Biochemist: The target is a YdhG-like domain-containing protein from Actinomycetes: MSEKTMTVNEYLDGVDPDFRTELERIRKLVIELVPSVEESMSYRMPTLKYKDRALVYFTASKKHMSFYPSSWAIDEFKDRLQGYKTSAHAIQFTLDKPLPTELIEDLVLFHKRQIDEDRH

The starting nanobody, numbered sequentially along the chain, is: EVQLVESGGRLVRTGGSLRLSCAASGSTISNYELGWFRQAPGKEREVVALILIGINAIWHADFVKGRFTISRDNAKNTVYLQMNSLKPEDTAVYYCAAERGSTNEMYWGQGTQVTVSS

Predicted complex (target, then binder):
Amino acid sequence: MSEKTMTVNEYLDGVDPDFRTELERIRKLVIELVPSVEESMSYRMPTLKYKDRALVYFTASKKHMSFYPSSWAIDEFKDRLQGYKTSAHAIQFTLDKPLPTELIEDLVLFHKRQIDEDRH
Amino acid sequence: EVQLVESGGRLVRTGGSLRLSCAASGSTISNYELGWFRQAPGKEREVVALILIGINAIWHADFVKGRFTISRDNAKNTVYLQMNSLKPEDTAVYYCAAERGSTNEMYWGQGTQVTVSS
Repeated sequence: MSEKTMTVNEYLDGVDPDFRTELERIRKLVIELVPSVEESMSYRMPTLKYKDRALVYFTASKKHMSFYPSSWAIDEFKDRLQGYKTSAHAIQFTLDKPLPTELIEDLVLFHKRQIDEDRH
Repeated sequence: EVQLVESGGRLVRTGGSLRLSCAASGSTISNYELGWFRQAPGKEREVVALILIGINAIWHADFVKGRFTISRDNAKNTVYLQMNSLKPEDTAVYYCAAERGSTNEMYWGQGTQVTVSS
């Protein structure tokens, strides 16, 4: 069975146009915030990698979008994530309640800082 | 390079449970993003569950949420898929996969057949 490789652009071409616009906003914001990220597809999920580690993932389904800033960031910012449906791994959001720019930035910088400090 | 060998696939009845194992050799799984995929006859391979170590996350596809659980045991260098409440539509060959984050290189097992009877 062949594994299909696609680009982040190809993934986004296949999502609902309004979701695509919102995911593109997030994609551009993260690239501006952390210019050294490299984007790729990991397991058919778009990811932006920082220092060879996944910094974030973002996806769309039929009904919502999801942002994956790490379980550590979700735990740290849970008070500011009230009003969003969250799991241990993802923040679900919709077009009528998008993730604010400042919240995205704080989540991303928190995880970036952990990558810089964690070193593992 | 890591080598992956799945085991545990068999015939089970609807509603049954099954645990798949994926033994890794040649490299430690702690350095890889890990996953289980499946392929039913005439369909494309689809992702079932992932361990996303970079974000400390476990992801399950919607069609298995609540029924399947991916896990790992680093000491045994093994990845597991616990499958509960099995349905005939879960019938497929199940594949273990590992992806090295630095290169995006994918490594696959040979697959193990799971068949769920009515």

Structural biologist: Every structure and effect we discuss is a computed prediction, with no experiment to confirm it.

Biochemist: With that nanobody as the template, what does changing Leu52 to Ile in CDR2 do?

Structural biologist: It is predicted to be strongly deleterious. Leu52 rests against the target's Tyr43 and Tyr57, and the variant cannot be placed reliably. Isoleucine is similarly hydrophobic but branches nearer the backbone, which may fit those rings poorly.

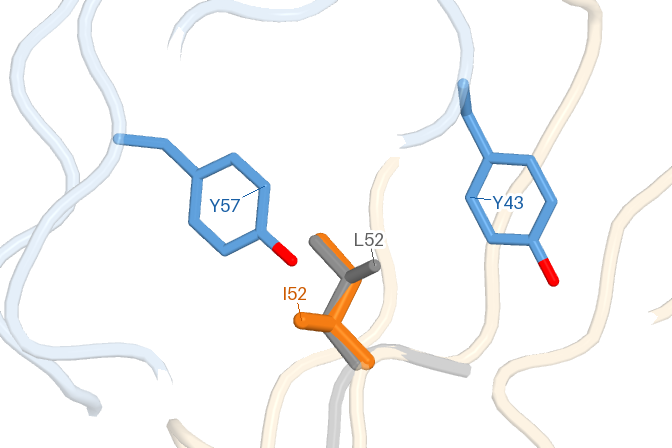
Leu52 to Ile near target Tyr43 and Tyr57, with the old side chain gray, the new one orange and target residues blue. In every panel, a dashed line is a polar contact in that particular model; only those that persist from model to model count as bonds in the text.

Biochemist: What about Trp59 to Phe in CDR2, with Asn104 to Gln in CDR3?

Structural biologist: Predicted binding is reduced. In the template, Trp59 only grazes target Tyr68, while Asn104 hydrogen-bonds to target Lys49. A longer amide might miss that bond, but the variant's placement is uncertain and either change could be responsible.

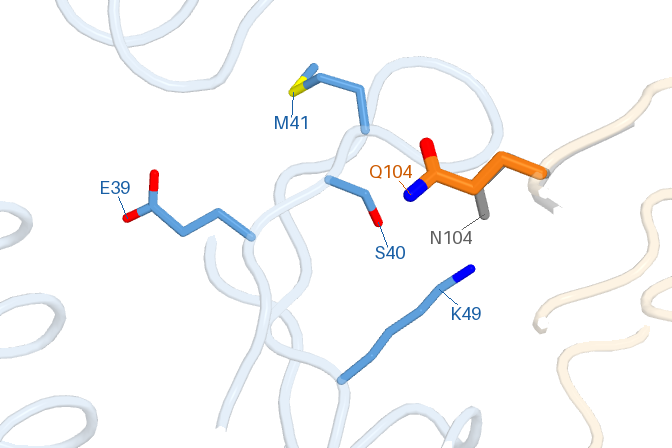
Asn104 to Gln, with target Ser40 and Lys49.

Biochemist: And Asn56 to Arg, in CDR2?

Structural biologist: Predicted binding is greatly reduced. Asn56 hydrogen-bonds to target Ser71 through both backbone and side chain, and lies against target Trp72. No convincing complex emerges with arginine, whose long, charged side chain probably cannot reproduce that close fit.

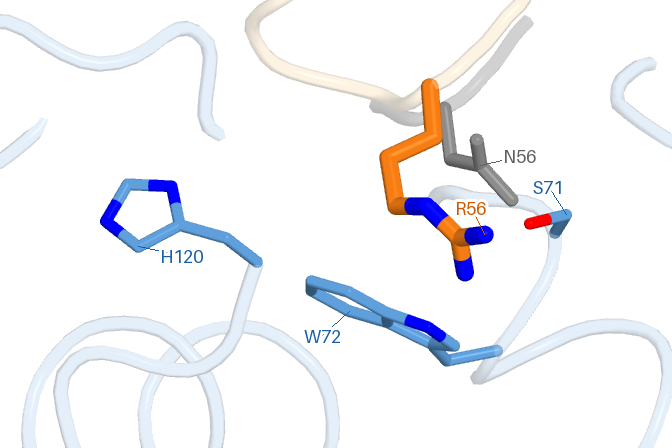
Asn56 to Arg, beside target Ser71 and Trp72.

Biochemist: How do Leu50 to Val in CDR2 and Ala97 to Val in CDR3 fare together?

Structural biologist: The pair is predicted to be beneficial, and this variant becomes the template. Val50 keeps leucine's contact with target Tyr43. Val97 packs against that tyrosine and makes a backbone hydrogen bond to it, whereas alanine hardly reaches it.

Elsewhere in the binder, Gly35 gains a backbone bond to Tyr43, Glu33 stops packing against it, and Leu52 and Trp59 pick up target Met45. Redistributing hydrophobic bulk may seat the ring better, though neither change can take the credit alone.

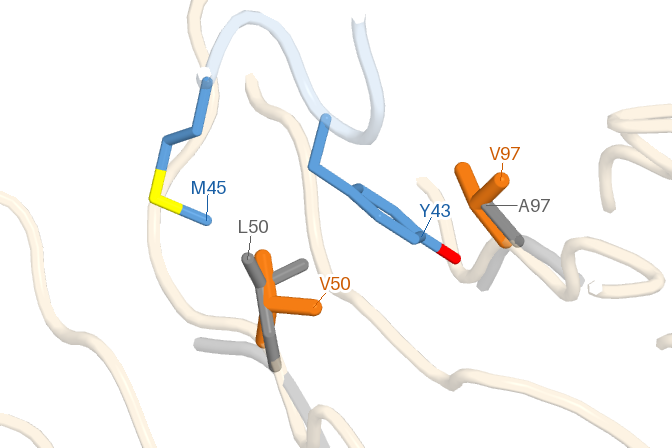
Leu50 to Val and Ala97 to Val, with target Tyr43 and Met45.

Biochemist: What happens with Gly35 to Leu in CDR1 and Ile55 to Val in CDR2?

Structural biologist: Predicted binding is sharply reduced, with no dependable arrangement. Gly35 bonds to target Tyr43, so leucine might crowd that ring. Ile55 shares a backbone hydrogen bond with target Ser71 and nestles among target Ala54, Tyr57, Tyr68 and Ser70, a space valine may underfill. The two effects cannot be separated.

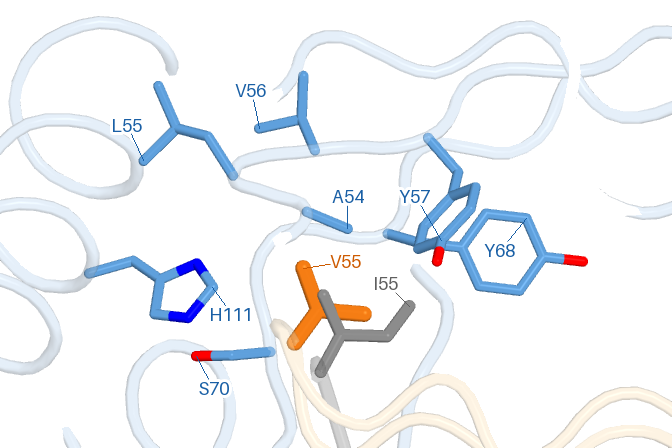
Ile55 to Val, among target Ala54, Tyr57, Tyr68 and Ser70.

Biochemist: Suppose Asn56 changes to Phe, and neighbouring Ala57 to Val?

Structural biologist: That is predicted to be highly deleterious. The template has Asn56 against target Ser71 and Trp72, and Ala57 against target His89. The new contacts are uncertain, but phenylalanine lacks the amide that bonds to the serine, and either larger side chain could cause crowding.

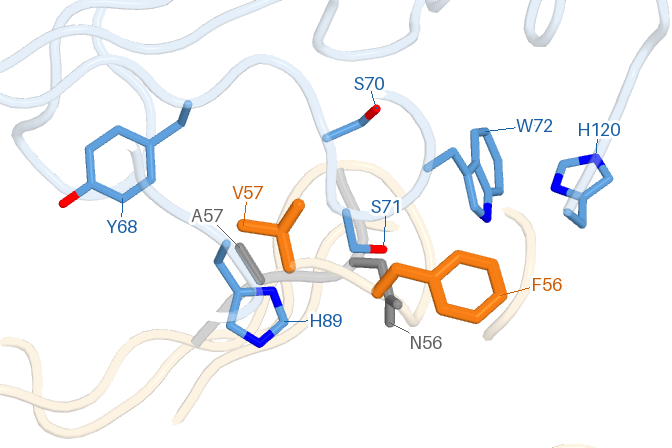
Asn56 to Phe and Ala57 to Val, near target Ser71, Trp72 and His89.

Biochemist: What does Ile58 to Leu do, further along CDR2?

Structural biologist: It is predicted to be neutral. Isoleucine just brushes target His89, while leucine lies against it and adds a backbone hydrogen bond. Those extra contacts bring no clear advantage, and the template keeps Ile58.

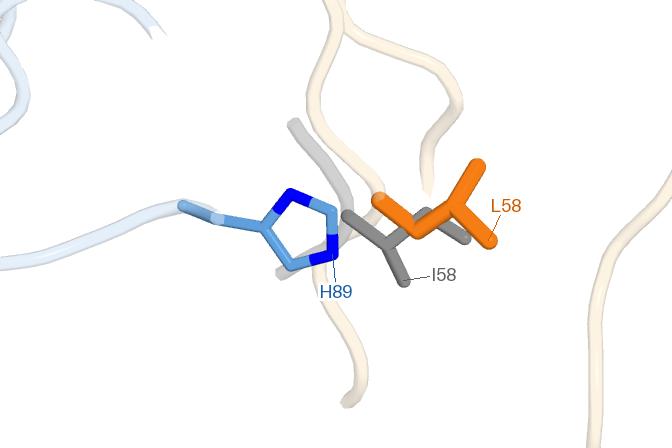
Ile58 to Leu, beside target His89.

Biochemist: And Gly101 to Gln with Met106 to Ile, both in CDR3?

Structural biologist: Predicted binding is essentially unchanged, so neither is kept. Gln101 retains glycine's backbone bond to target Lys49, leans on target Arg53 and bonds to the backbone of target Ala54. However, Ile106 loses methionine's contact with target Tyr43, and binder Leu52 leaves target Met45. The gains and losses may cancel.

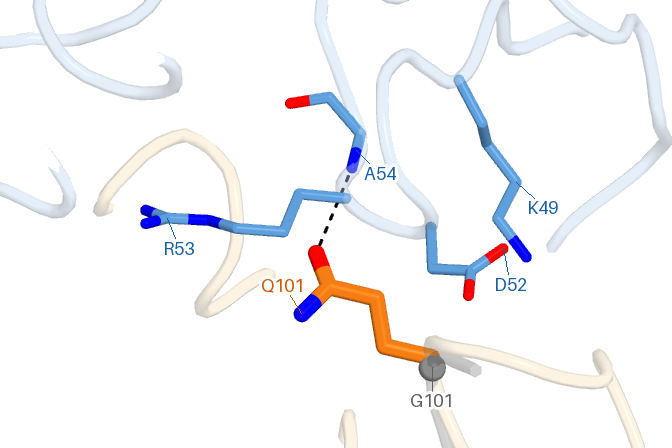
Gly101 to Gln, with target Lys49, Arg53 and Ala54.

Biochemist: How about Val97 to Tyr?

Structural biologist: The change is predicted to be severely deleterious. Val97 already meets target Tyr43 through packing and a backbone bond, and the variant finds no reliable fit. A second aromatic ring probably needs space that the target's own ring occupies.

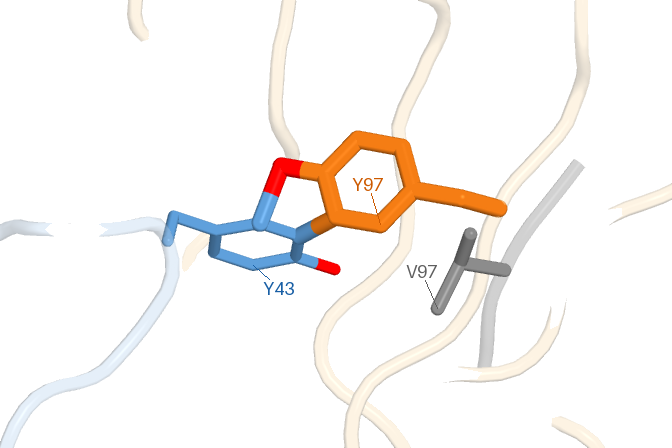
Val97 to Tyr, next to target Tyr43.

Biochemist: What comes of Glu33 to Asn in CDR1, together with Asn56 to Gly?

Structural biologist: Predicted binding is greatly reduced, and the variant's contacts cannot be trusted. Glu33 bonds to target Tyr43 through its backbone, which asparagine could also do. Glycine removes the side chain that meets target Ser71 and Trp72, making it the likelier cause, though this pair cannot establish that.

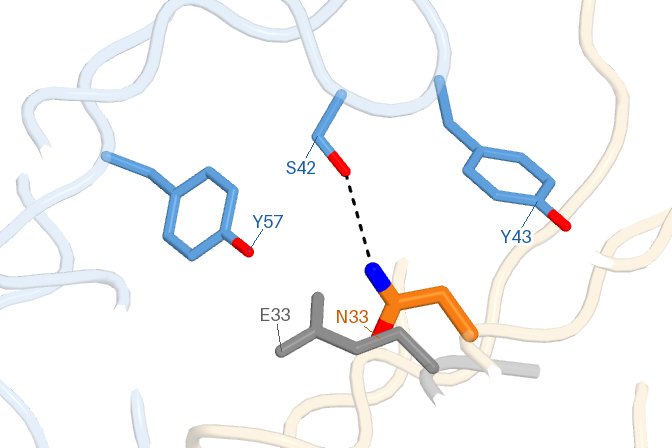
Glu33 to Asn, near target Ser42, Tyr43 and Tyr57.

Biochemist: And Ile53 to Tyr, in CDR2?

Structural biologist: It is predicted to be strongly deleterious, leaving no well-defined complex. Ile53 has only a glancing contact with target Trp72, so the contacts do not explain a loss this large. The ring might disturb the loop's shape.

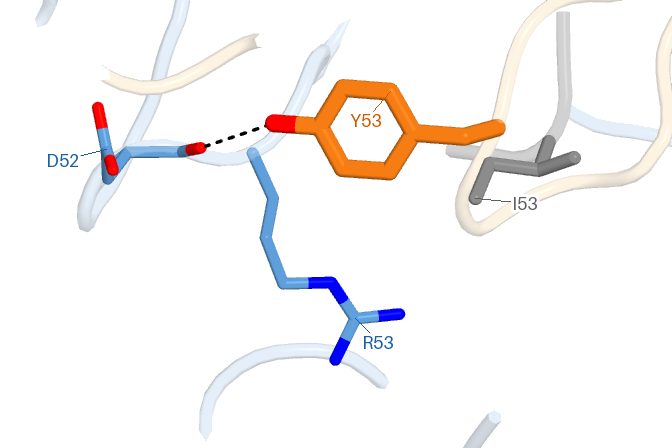
Ile53 to Tyr, with target Asp52 and Arg53.

Biochemist: What if Val50 goes back to Leu, alongside Asn56 to Gly?

Structural biologist: Predicted binding is much reduced, with no trustworthy placement. Leucine might crowd target Tyr43 now that Val97 is present, while glycine again removes the side-chain bond to target Ser71. Both Gly56 variants fare badly, which casts suspicion on that change without isolating it.

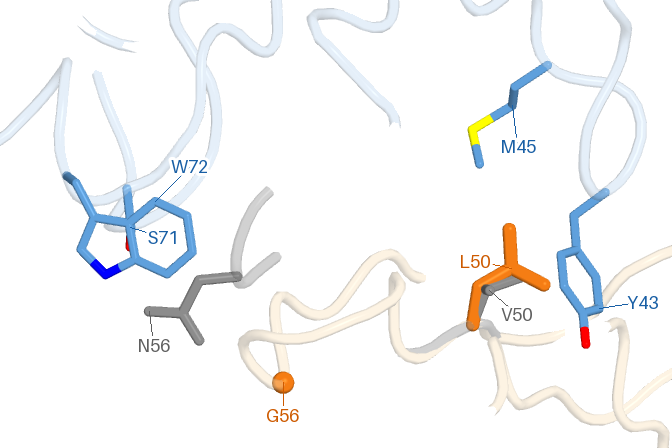
Asn56 to Gly and Val50 to Leu, laid onto the template's pose, near target Tyr43, Met45, Ser71 and Trp72.

Biochemist: How does Leu34 to Asp in CDR1 fare?

Structural biologist: Predicted binding is improved, and Asp34 joins the template. Both leucine and aspartate make only marginal contact with target Tyr43, so the contacts leave the gain unexplained. An indirect effect on binder residues 33 and 35, whose backbones bond to that tyrosine, is one possibility.

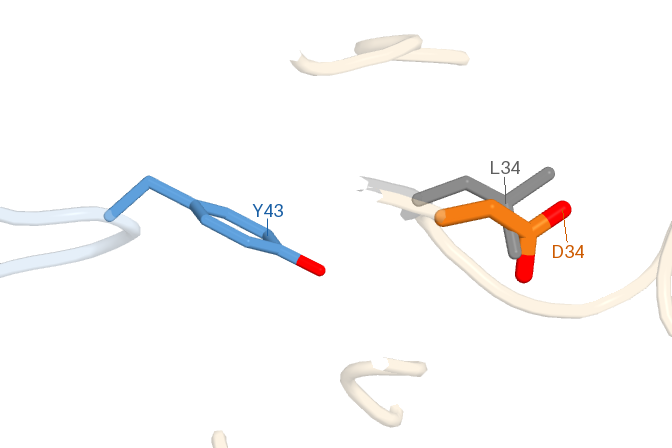
Leu34 to Asp, with target Tyr43.

Biochemist: What about Gly54 to Thr, in CDR2?

Structural biologist: It is predicted to be deleterious. The backbone bond to target His111 survives, and binder Asn56 and Ser102 even gain backbone bonds to target His89 and Lys49, respectively. That does not account for a loss; perhaps the loop prefers a geometry that glycine adopts more easily.

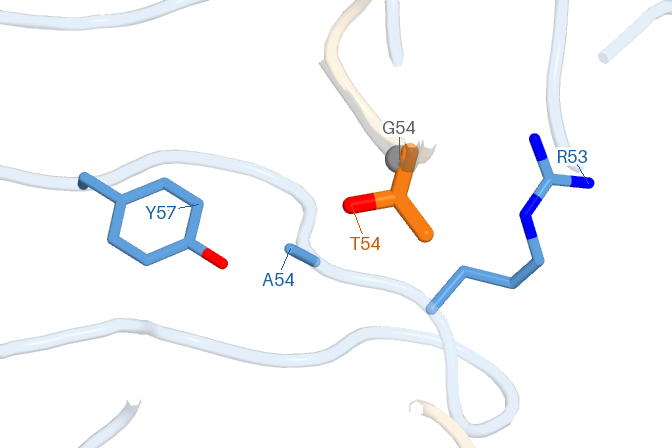
Gly54 to Thr, near target Arg53, Ala54 and Tyr57.

Biochemist: And Asn56 to Ser?

Structural biologist: Predicted binding is sharply reduced, and the complex is poorly defined. Serine is polar, but may be too short to bond to target Ser71 while lying against target Trp72, as asparagine does. Since larger and smaller replacements all accompany losses, both the amide and its reach probably matter.

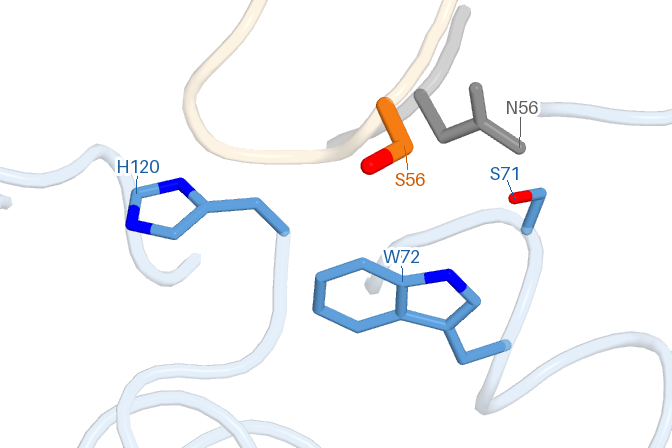
Asn56 to Ser, beside target Ser71 and Trp72.

Biochemist: What happens with Glu33 to Asn and Trp59 to Tyr?

Structural biologist: Together they are predicted to be strongly beneficial, and both enter the template. Asn33 keeps the backbone bond to target Tyr43 but loses the bond Glu33 makes to target Tyr57. Tyr59 stays against target Met45 without tryptophan's contact with target Tyr68. Binder Glu99 gains a bond to the backbone of Tyr43, Ser102 gains a backbone bond to target Lys49, and Leu52 leaves Met45.

The smaller side chains may let CDR3 settle better, but their shares are unknown. The result also suggests that Gly56 is the liability in the earlier Asn33 variant.

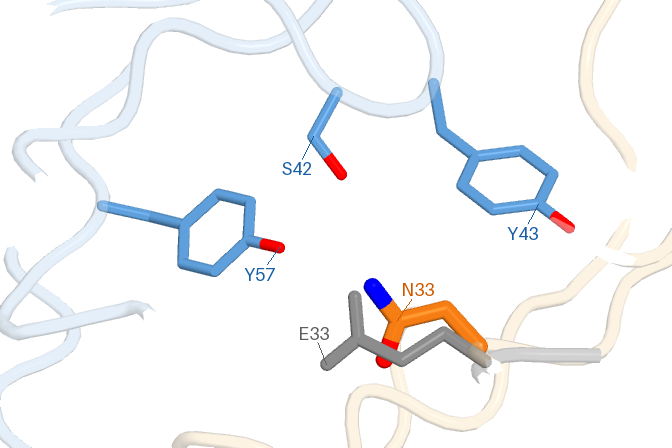
Glu33 to Asn, with target Ser42, Tyr43 and Tyr57.

Biochemist: Which variant ranks highest overall?

Structural biologist: That one, with predicted binding greatly improved over the start. It carries Glu33 to Asn, Leu34 to Asp, Leu50 to Val, Trp59 to Tyr and Ala97 to Val: EVQLVESGGRLVRTGGSLRLSCAASGSTISNYNDGWFRQAPGKEREVVAVILIGINAIYHADFVKGRFTISRDNAKNTVYLQMNSLKPEDTAVYYCVAERGSTNEMYWGQGTQVTVSS

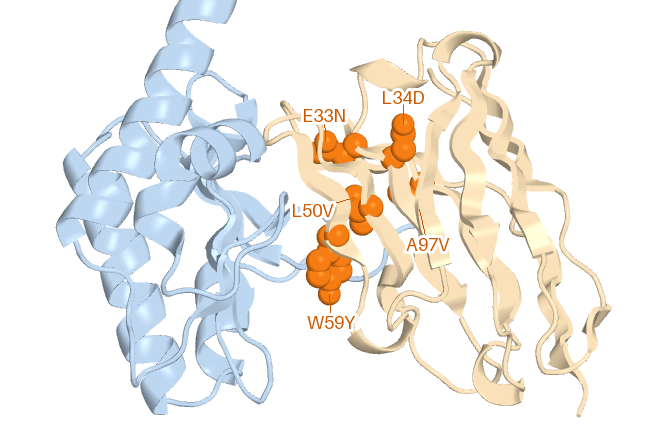
The final complex, with the target pale blue, the binder pale orange and side chains that differ from the start as orange spheres.

Biochemist: So what does this target want from a binder?

Structural biologist: The predictions favor a fitted hydrophobic pocket for target Tyr43, lined by binder Phe37, Val47, Val50, Val97 and Met106, with backbone hydrogen bonds from positions 33, 35 and 97. In CDR2, they favor Leu52 against target Tyr57, Ile55 against target Tyr57 and Tyr68, glycine at 54, and especially asparagine at 56 for target Ser71 and Trp72. In CDR3, polar Glu99 bonds to target Ser42, and Asn104 to target Ser40 and Lys49. Asp34 is also favored, as is Asn33 paired with Tyr59, for less certain reasons.

They disfavor tyrosine at binder positions 53 and 97, isoleucine at 52, threonine at 54 and every variant here that replaces Asn56. Extra contacts alone do not ensure improved predicted binding; the size and shape of each side chain appear to matter more.